# Minibinder design against a PepSY domain-containing protein from Chloroflexota

Target sequence: MSELDPQYISKAKETVHEKFPEMAGTEPTVSTRKAHSKGGAGIETLYVLTFQADISLQDGGRLMRAVRVTMDQTGEIIKIISSK

Starting binder sequence: SLYEIAQALFQILLELLDEPEPNIKEIKRIFKIFKDYEKKYVKSPRAKRSHIENLEGQDAALQEEIKFLKKNQ

The predicted pose of the binder on its target:
Amino acid sequence: MSELDPQYISKAKETVHEKFPEMAGTEPTVSTRKAHSKGGAGIETLYVLTFQADISLQDGGRLMRAVRVTMDQTGEIIKIISSK
Amino acid sequence: SLYEIAQALFQILLELLDEPEPNIKEIKRIFKIFKDYEKKYVKSPRAKRSHIENLEGQDAALQEEIKFLKKNQ
Repeated sequence: MSELDPQYISKAKETVHEKFPEMAGTEPTVSTRKAHSKGGAGIETLYVLTFQADISLQDGGRLMRAVRVTMDQTGEIIKIISSK
Repeated sequence: SLYEIAQALFQILLELLDEPEPNIKEIKRIFKIFKDYEKKYVKSPRAKRSHIENLEGQDAALQEEIKFLKKNQ
């Protein structure tokens, strides 16, 4: 499987938009990463979904924010890292 | 503009994090430059507090990213 199933992208979007309201309406970019499996027998593909947004402040300033979700090929969310 | 430069550096950081073999030293170098431009972008003393807090969150997030990358190497 060379491409992440769209249903897993939708799952990540729902999770990110719920936990990080500032990301509402954003679409992720998807990249891949190779990782050694826990059993040490092989290399597995992980997917990193990056959500980013600019946040407008009342003072007129802008902030850059990103949320990065790491998923395996079964759609399990392994890690969420937020710049917030 | 200074914000556009900071924005480009932020995008470079995201791309560096996604490299098949991420270069942690380069990530740290670019983040330092990003911080310098982000600080220059802030024009009012009142806005400075929000931007400092945001940079601290970005720094913490970057440290988590680096930790995760090292765990996978």

All structures and binding changes described here were computed, not measured.

## 1. Glu64Gly and Glu65Trp

Both replacements lay in the binder's third helix, where Glu64 and Glu65 rested against target Ile81. Glu65 also formed a salt bridge with target Arg68.

Relative to the parent sequence, here the starting design, this mutant was predicted to be a much poorer binder. The model could not place it reliably on the target. Tryptophan removed the charge facing Arg68, while glycine removed a packing side chain and tends to loosen helices, so either could have been responsible.

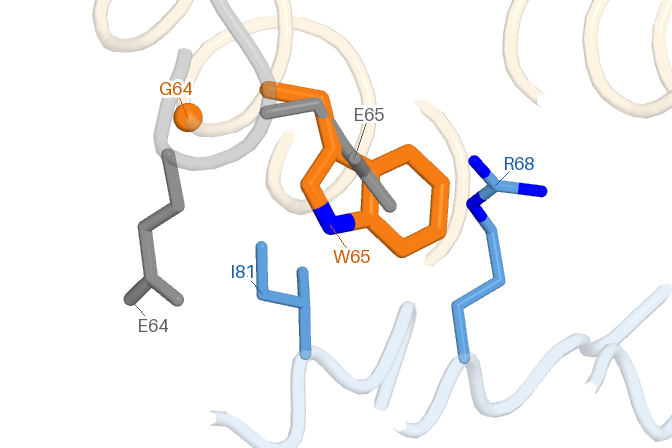
Glu64Gly and Glu65Trp overlaid on the parent pose near target Arg68 and Ile81, with old side chains gray, new ones orange and target residues blue. Each close-up shows one of several predicted models, with close polar atoms joined by dashes; the description keeps to bonds found in a majority of the models.

## 2. Tyr3Phe, Gln58Asp and Glu65Arg

In the first helix, binder Tyr3 hydrogen-bonded to target Asp54 and lay against Arg62 and Met64. In the third, Gln58 hydrogen-bonded to the backbone of target Met64 and Ser83, and Glu65 paired with target Arg68.

These replacements sharply lowered predicted affinity, and no dependable pose emerged. Arginine at 65 may have repelled target Arg68, but the loss of the tyrosine hydroxyl and the glutamine amide could also have mattered.

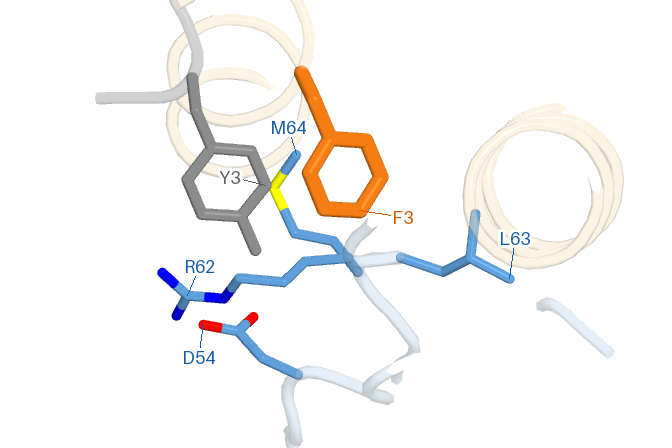
Tyr3Phe overlaid on the parent pose beside target Asp54, Arg62, Leu63 and Met64.

## 3. Leu14Met and Ala47Pro

Leu14, in the binder's first helix, sat against target Thr50. Ala47, in a loop, only grazed target Asp59.

The pair amounted to a downgrade in predicted binding. Met14 leaned on target Arg68 instead, and Pro47 made no lasting contact. Binder Tyr3 traded its earlier contacts for a hydrogen bond to the backbone of target Arg62, while binder Asp18 and Pro20 gained hydrogen bonds to target Thr50 and Lys34, respectively. This mixed exchange did not clearly explain the decline.

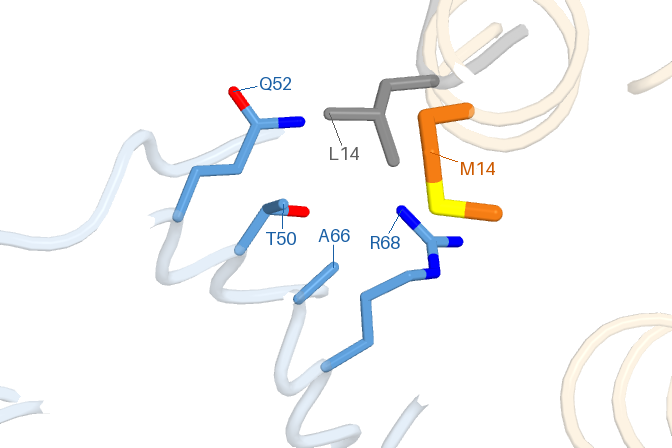
Leu14Met with target Thr50, Gln52, Ala66 and Arg68.

## 4. Leu17Gln, Asp18Glu and Leu69Val

At the end of the binder's first helix, Leu17 touched target Arg68 and made a backbone hydrogen bond to Arg33. Its neighbor Asp18 hydrogen-bonded to target Ser31 and formed a salt bridge with Arg68. Binder Leu69, in the third helix, touched target Arg33.

According to the model, this mutant likely diminished binding severely, and its position on the target was uncertain. Glutamine made a hydrophobic contact polar, and glutamate carried the charge one carbon farther out. Either might have disturbed the fit around target Arg68.

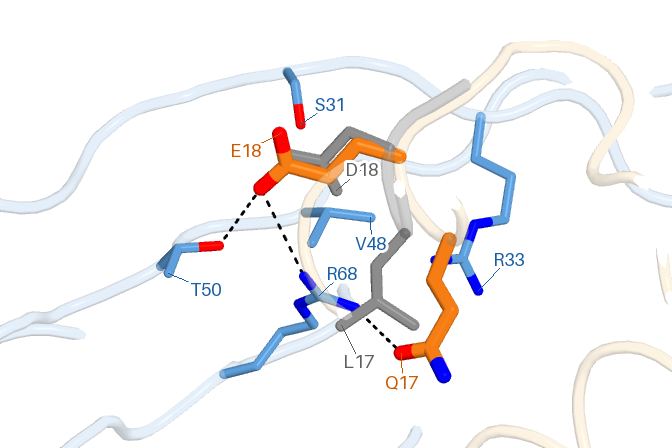
Leu17Gln and Asp18Glu with target Ser31, Arg33, Val48, Thr50 and Arg68.

## 5. Leu17Ile and Leu69Lys

Both binder leucines met target Arg33, Leu17 through a backbone hydrogen bond and Leu69 through packing. Leu17 also lay against target Arg68.

Compared with the parent sequence, the mutant was a far weaker predicted binder, with no trustworthy pose. Lysine may have been unwelcome beside the positive Arg33. Isoleucine, which branches closer to the backbone, may also have fitted less well than leucine.

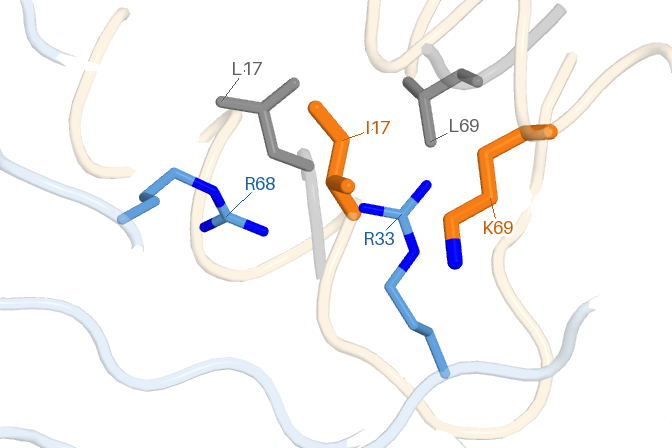
Leu17Ile and Leu69Lys with target Arg33 and Arg68.

## 6. Phe10Ile and Asp18Glu

Phe10, midway along the binder's first helix, covered target Met64 and Ala66. Binder Asp18 linked target Ser31 and Arg68.

The effect was a steep fall in computed affinity, without a settled binding mode. Isoleucine may have covered the hydrophobic patch less fully than the ring. Asp18Glu had now appeared in two unfavorable mutants, hinting that reach mattered as well as charge, although it was never tested alone.

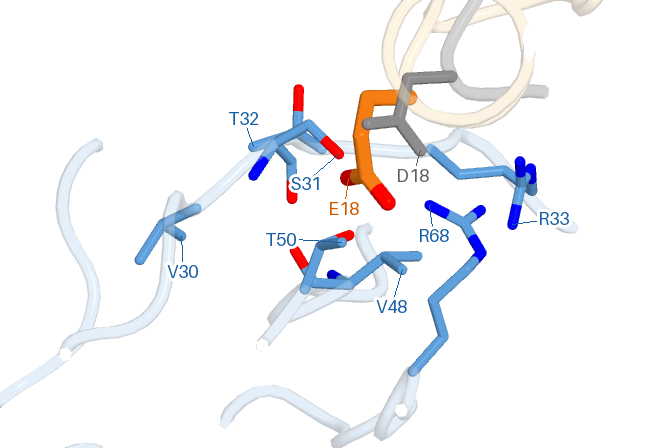
Asp18Glu overlaid on the parent pose among target Ser31, Arg33, Thr50 and Arg68.

## 7. Leu17Gln and Arg46Lys

Binder Leu17 contacted target Arg33 and Arg68, whereas the loop residue Arg46 had only marginal contact with target Asp59.

In the model this was a major downgrade to binding, and the complex was poorly defined. Since Arg46Lys kept the charge at a peripheral site, Leu17Gln was the likelier cause. Leucine probably suited the hydrocarbon portion of target Arg68 better than a polar amide did.

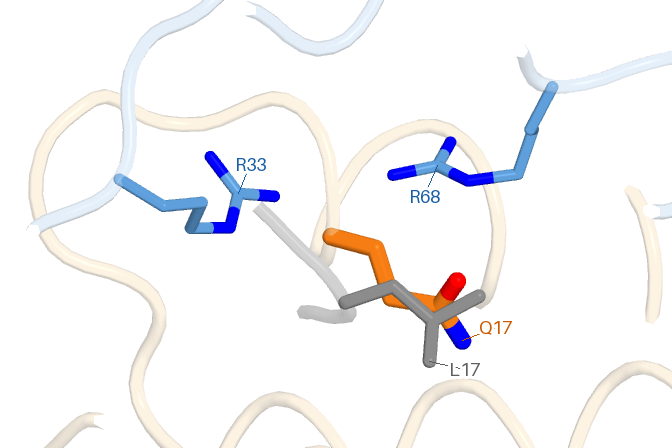
Leu17Gln with target Arg33 and Arg68.

## 8. Glu64Trp and Lys71Tyr

Both sites were in the binder's third helix. Glu64 lay on target Ile81, and Lys71 brushed target Lys38.

The model indicated that these replacements likely weakened binding greatly, and it found no convincing pose. Mutants carrying either glycine or tryptophan at 64 had now fared badly. One reading was that glutamate offered a suitable size and charge near target Lys79, though Lys71Tyr could have contributed.

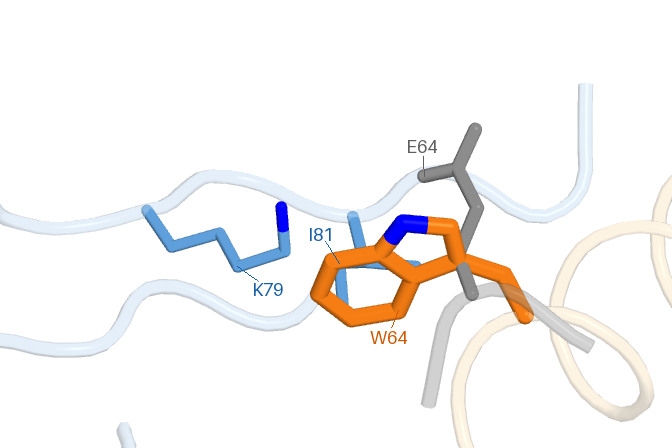
Glu64Trp overlaid on the parent pose near target Lys79 and Ile81.

## 9. Tyr3Trp and Gln58Asn

Binder Tyr3 contacted target Asp54, Arg62 and Met64. Binder Gln58 hydrogen-bonded to the backbone of target Met64 and Ser83.

Relative to the parent sequence, these replacements made a poorer predicted binder. Trp3 hydrogen-bonded to the backbone of target Arg62 and touched Leu63. Asn58 bonded to target Ser83 but no longer to Met64, perhaps because it was too short. Binder Gln7 and Leu14 also lost contacts, and the gains, including a salt bridge from binder Lys48 to target Asp59, apparently did not compensate.

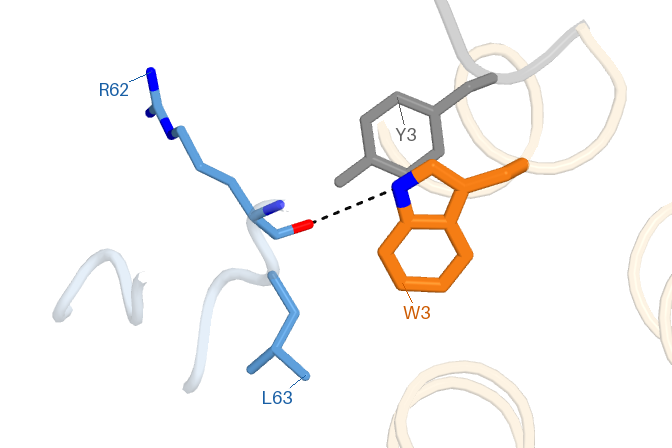
Tyr3Trp near target Arg62 and Leu63, with the parent binder overlaid on the new pose.

## 10. Tyr3Glu, Phe10Ile and Phe68Asn

Three aromatic binder residues changed. Tyr3 had touched target Asp54, Arg62 and Met64, Phe10 had covered Met64 and Ala66, and Phe68, in the third helix, had rested on Thr70 and Lys79.

Predicted affinity dropped heavily, and the mutant could not be positioned with confidence. Removing rings at both ends of the interface probably cost much of its packing, and Glu3 may have repelled target Asp54.

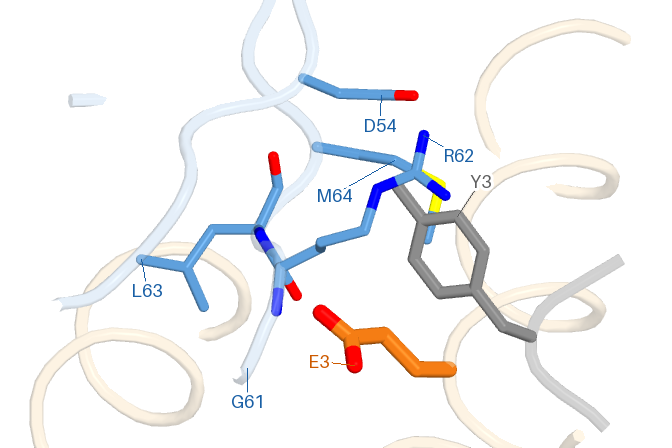
Tyr3Glu overlaid on the parent pose beside target Asp54, Gly61, Arg62, Leu63 and Met64.

## 11. Arg46Lys and Glu65Ser

Binder Arg46 scarcely reached target Asp59. Binder Glu65 lay against target Ile81 and Arg68, forming a salt bridge with the latter.

This was a large downgrade in modelled binding, again without a reliable pose. Serine, like tryptophan and arginine before it, lacked the negative charge, which suggested that the salt bridge mattered. However, Arg46Lys had also been present in mutant 7 and could not be cleared.

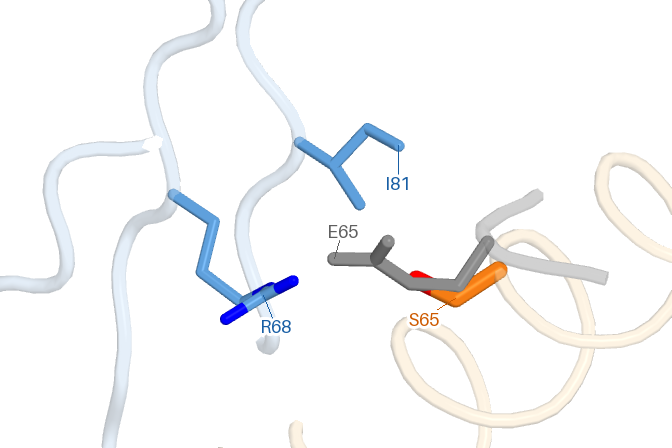
Glu65Ser overlaid on the parent pose near target Arg68 and Ile81.

## 12. Leu17Tyr and Ser50Phe

Binder Leu17 contacted target Arg33 and Arg68. Ser50, early in the binder's third helix, lightly touched target Leu57 and Leu63.

By the model's account, the pair likely reduced binding substantially. Tyr17 still met target Arg68 but lost the backbone hydrogen bond to Arg33, and Phe50 settled on target Leu57. Binder Ser44 and Phe68 gained contacts, while Ala61 lost its packing on target Ser83 and Glu65 its packing on Arg68. The larger rings may have shifted the binder out of its close fit.

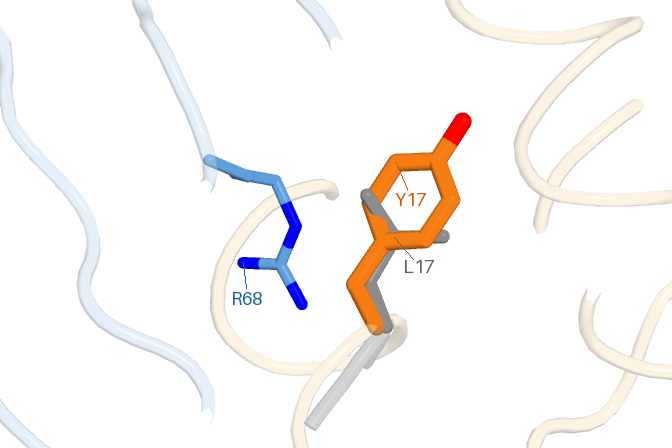
Leu17Tyr with target Arg68.

## 13. His51Arg and Leu69Val

Near opposite ends of the binder's third helix, His51 touched target Leu63 and Leu69 touched target Arg33.

This mutant was predicted to be a better binder than the parent sequence, and both replacements were carried forward. Arg51 kept the Leu63 contact, while Val69 largely withdrew from Arg33. Binder Leu14 gained packing on target Arg68, and the loop residues Pro20 and Glu21 engaged target Lys34, Pro20 through a backbone hydrogen bond.

The smaller valine may have let that loop approach, although the two replacements were not separated. Binder Tyr3 lost its contacts with target Asp54, Arg62 and Met64, so these appeared dispensable. The result also made Leu69Val a less likely culprit in mutant 4.

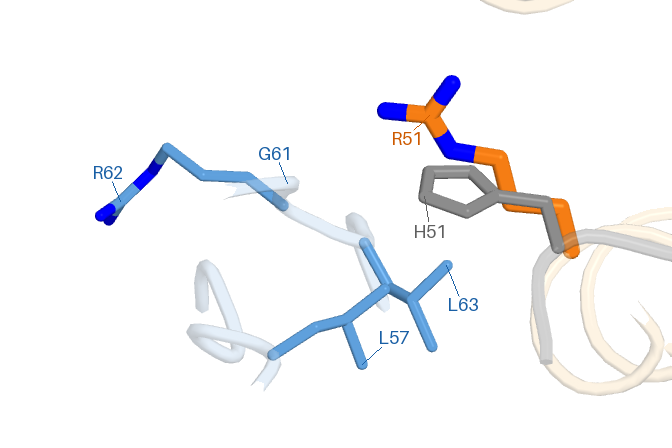
His51Arg with target Leu57, Gly61, Arg62 and Leu63.

## 14. Phe10Gln, Phe68Leu and Gln73Arg

In the new parent sequence, Phe10 covered target Met64 and Ala66, and Phe68 lay against target Leu46, Thr70 and Lys79. The binder's terminal Gln73 grazed target His36.

The replacements greatly lowered expected affinity and left the pose unresolved. As in mutant 10, both phenylalanines were removed, consistent with a need for broad hydrophobic side chains at one or both sites. Arg73 also added positive charge near an already basic part of the target.

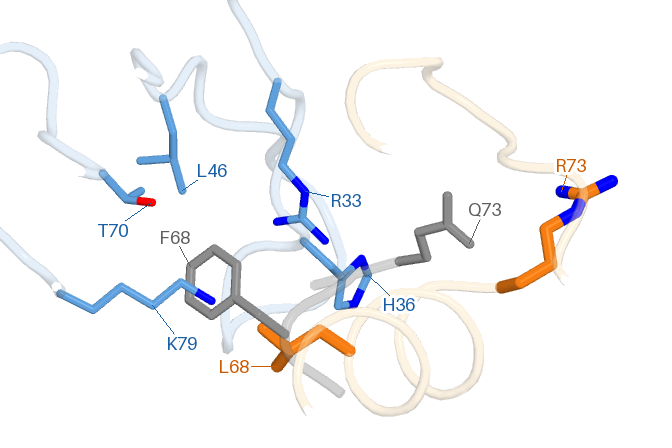
Phe68Leu and Gln73Arg with target Arg33, His36, Leu46, Thr70 and Lys79.

## 15. Ile27Val and Asp59Glu

Neither Ile27, in the binder's second helix, nor Asp59, in its third, made a persistent contact with the target.

The pair was an upgrade to predicted binding and joined the parent sequence. The new residues also stayed clear of the target. Elsewhere, binder Leu17 gained a backbone hydrogen bond to target Arg68, Glu64 reached target Lys79, and Glu65 added a salt bridge to target Arg33, while Phe68 left target Leu46. Any effect was presumably indirect, perhaps through altered helix packing or glutamate's greater preference for helices.

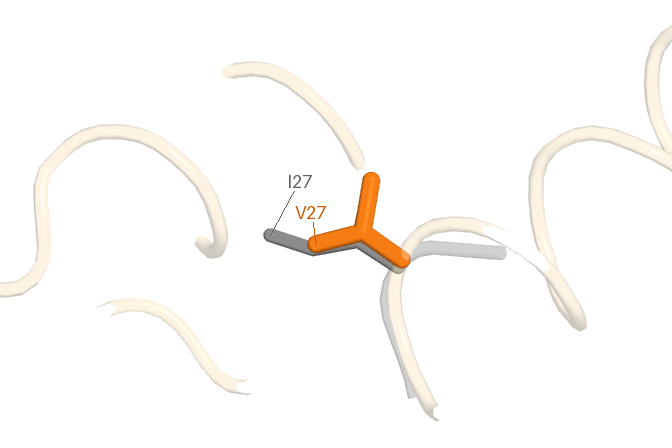
Ile27Val, with no target residue near enough to be drawn.

## 16. Phe31Leu, Ala60Gly and Asn72Gln

Binder Phe31, in the second helix, and Ala60, in the third, had no consistent target contact. Asn72, at the end of the third helix, touched target Ala35 and shared a backbone hydrogen bond with His36.

The model suggested that this mutant likely enhanced binding, and all three replacements were kept. Gln72 preserved the earlier contacts, added a hydrogen bond to target Arg33, and lay against Arg33 and Leu46. Binder Arg51 gained a hydrogen bond to the backbone of target Arg62, while Phe10 lost target Met64. Glutamine's extra reach was the most direct explanation, but Leu31 and Gly60, still away from the target, may have contributed.

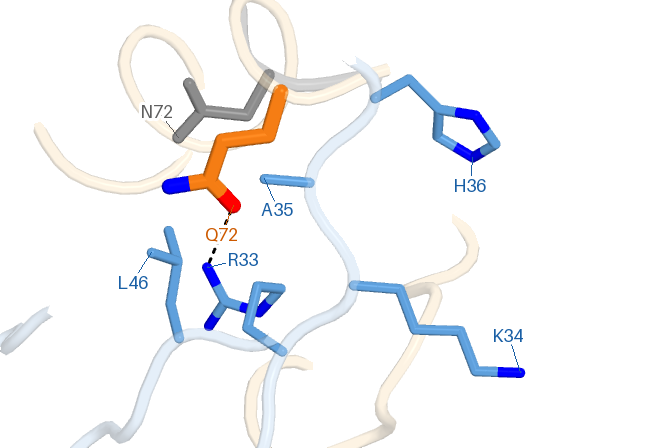
Asn72Gln with target Arg33, Lys34, Ala35, His36 and Leu46.

## 17. Gln7Trp and Ala61Tyr

Gln7, in the binder's first helix, by now only skimmed target Met64. Ala61, in the third helix, sat against target Ser83.

Relative to the parent sequence, this was a much poorer predicted binder. Trp7 spread across target Asp54, Arg62, Leu63 and Met64. Tyr61 touched target Ala66, Arg68, Ile81, Ser82 and Ser83, and hydrogen-bonded to Arg68. Binder Tyr3, Phe10 and Leu14 picked up contacts, but Leu14 left target Arg68 and Asp18 lost its hold on target Ser31. The added bulk may have displaced interactions worth more than those it created.

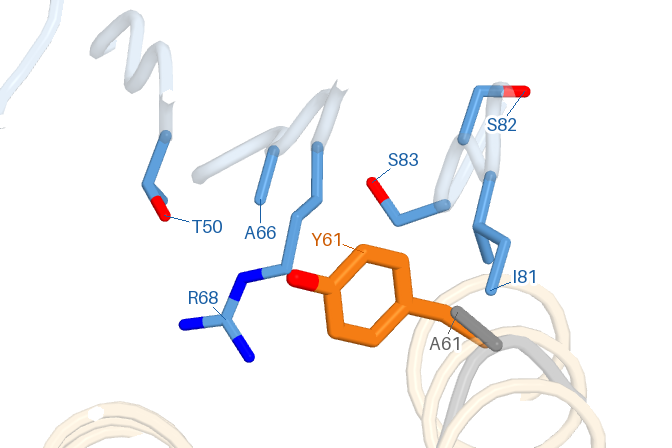
Ala61Tyr with target Thr50, Ala66, Arg68, Ile81, Ser82 and Ser83.

## 18. Asp18Tyr and Phe68Tyr

Binder Asp18 hydrogen-bonded to target Ser31 and paired with Arg68. Binder Phe68 rested on target Thr70, Ile78 and Lys79.

These replacements cut predicted affinity drastically, and no credible pose remained. Tyrosine at 18 gave up the charge and added bulk where even glutamate had appeared only in unfavorable mutants. The added hydroxyl at 68 may also have fitted poorly.

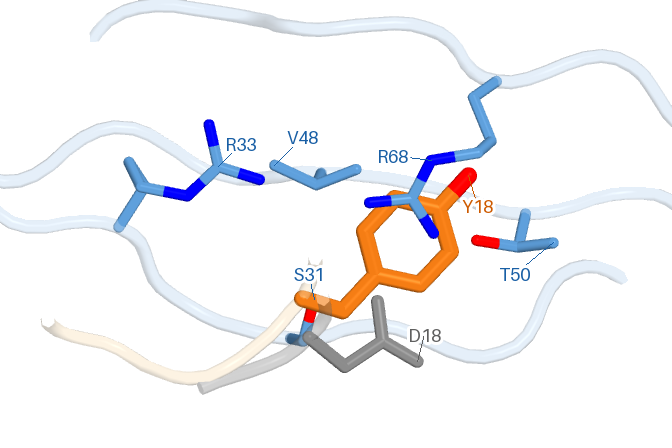
Asp18Tyr overlaid on the parent pose among target Ser31, Arg33, Val48, Thr50 and Arg68.

## The final design and what the predictions favored

The best design was mutant 16, which carried Ile27Val, Phe31Leu, His51Arg, Asp59Glu, Ala60Gly, Leu69Val and Asn72Gln. It was predicted to bind far better than the starting design, with a confidently modelled interface.

Final binder sequence: SLYEIAQALFQILLELLDEPEPNIKEVKRILKIFKDYEKKYVKSPRAKRSRIENLEGQEGALQEEIKFVKKQQ

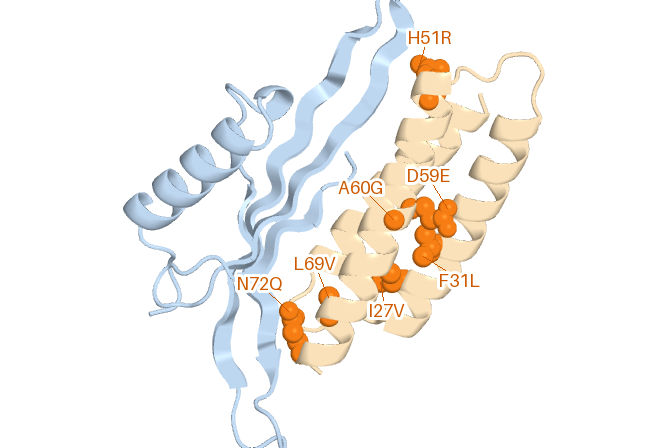
The final complex, with the target pale blue, the binder pale orange and side chains that differ from the start shown as orange spheres.

Every mutant combined replacements, so preferences at single positions remained inferences. The predictions favored a binder whose first and third helices lay across the target's strands, with acidic side chains meeting its basic ones. Binder Asp18 and Glu65 both paired with target Arg68. Asp18 also held target Ser31, and Glu65 reached target Arg33. Binder Glu21, Glu64 and Lys48 formed salt bridges with target Lys34, Lys79 and Asp59, respectively.

For packing, the predictions favored binder Leu14 and Leu17 against target Arg68, Phe10 over target Ala66, and Phe68 on target Thr70, Ile78 and Lys79. Long polar side chains suited the hydrogen-bonding sites: binder Gln11 at target Gln52, Arg51 and Gln58 at the backbone of target Arg62 and Met64, and Gln72 at target Arg33. Binder Asn54 also bonded to the backbone of target Met64. Valine sufficed at binder position 69, and the contacts of binder Tyr3 were expendable.

The predictions disfavored mutants that lost the acid at binder position 64 or 65, altered Leu17 or Asp18, shortened Gln58, or replaced Phe10 or Phe68. They also went against large aromatic pairs at binder positions 7 and 61 or 17 and 50, where the new packing came at the expense of existing contacts around target Ser31, Arg33 and Arg68.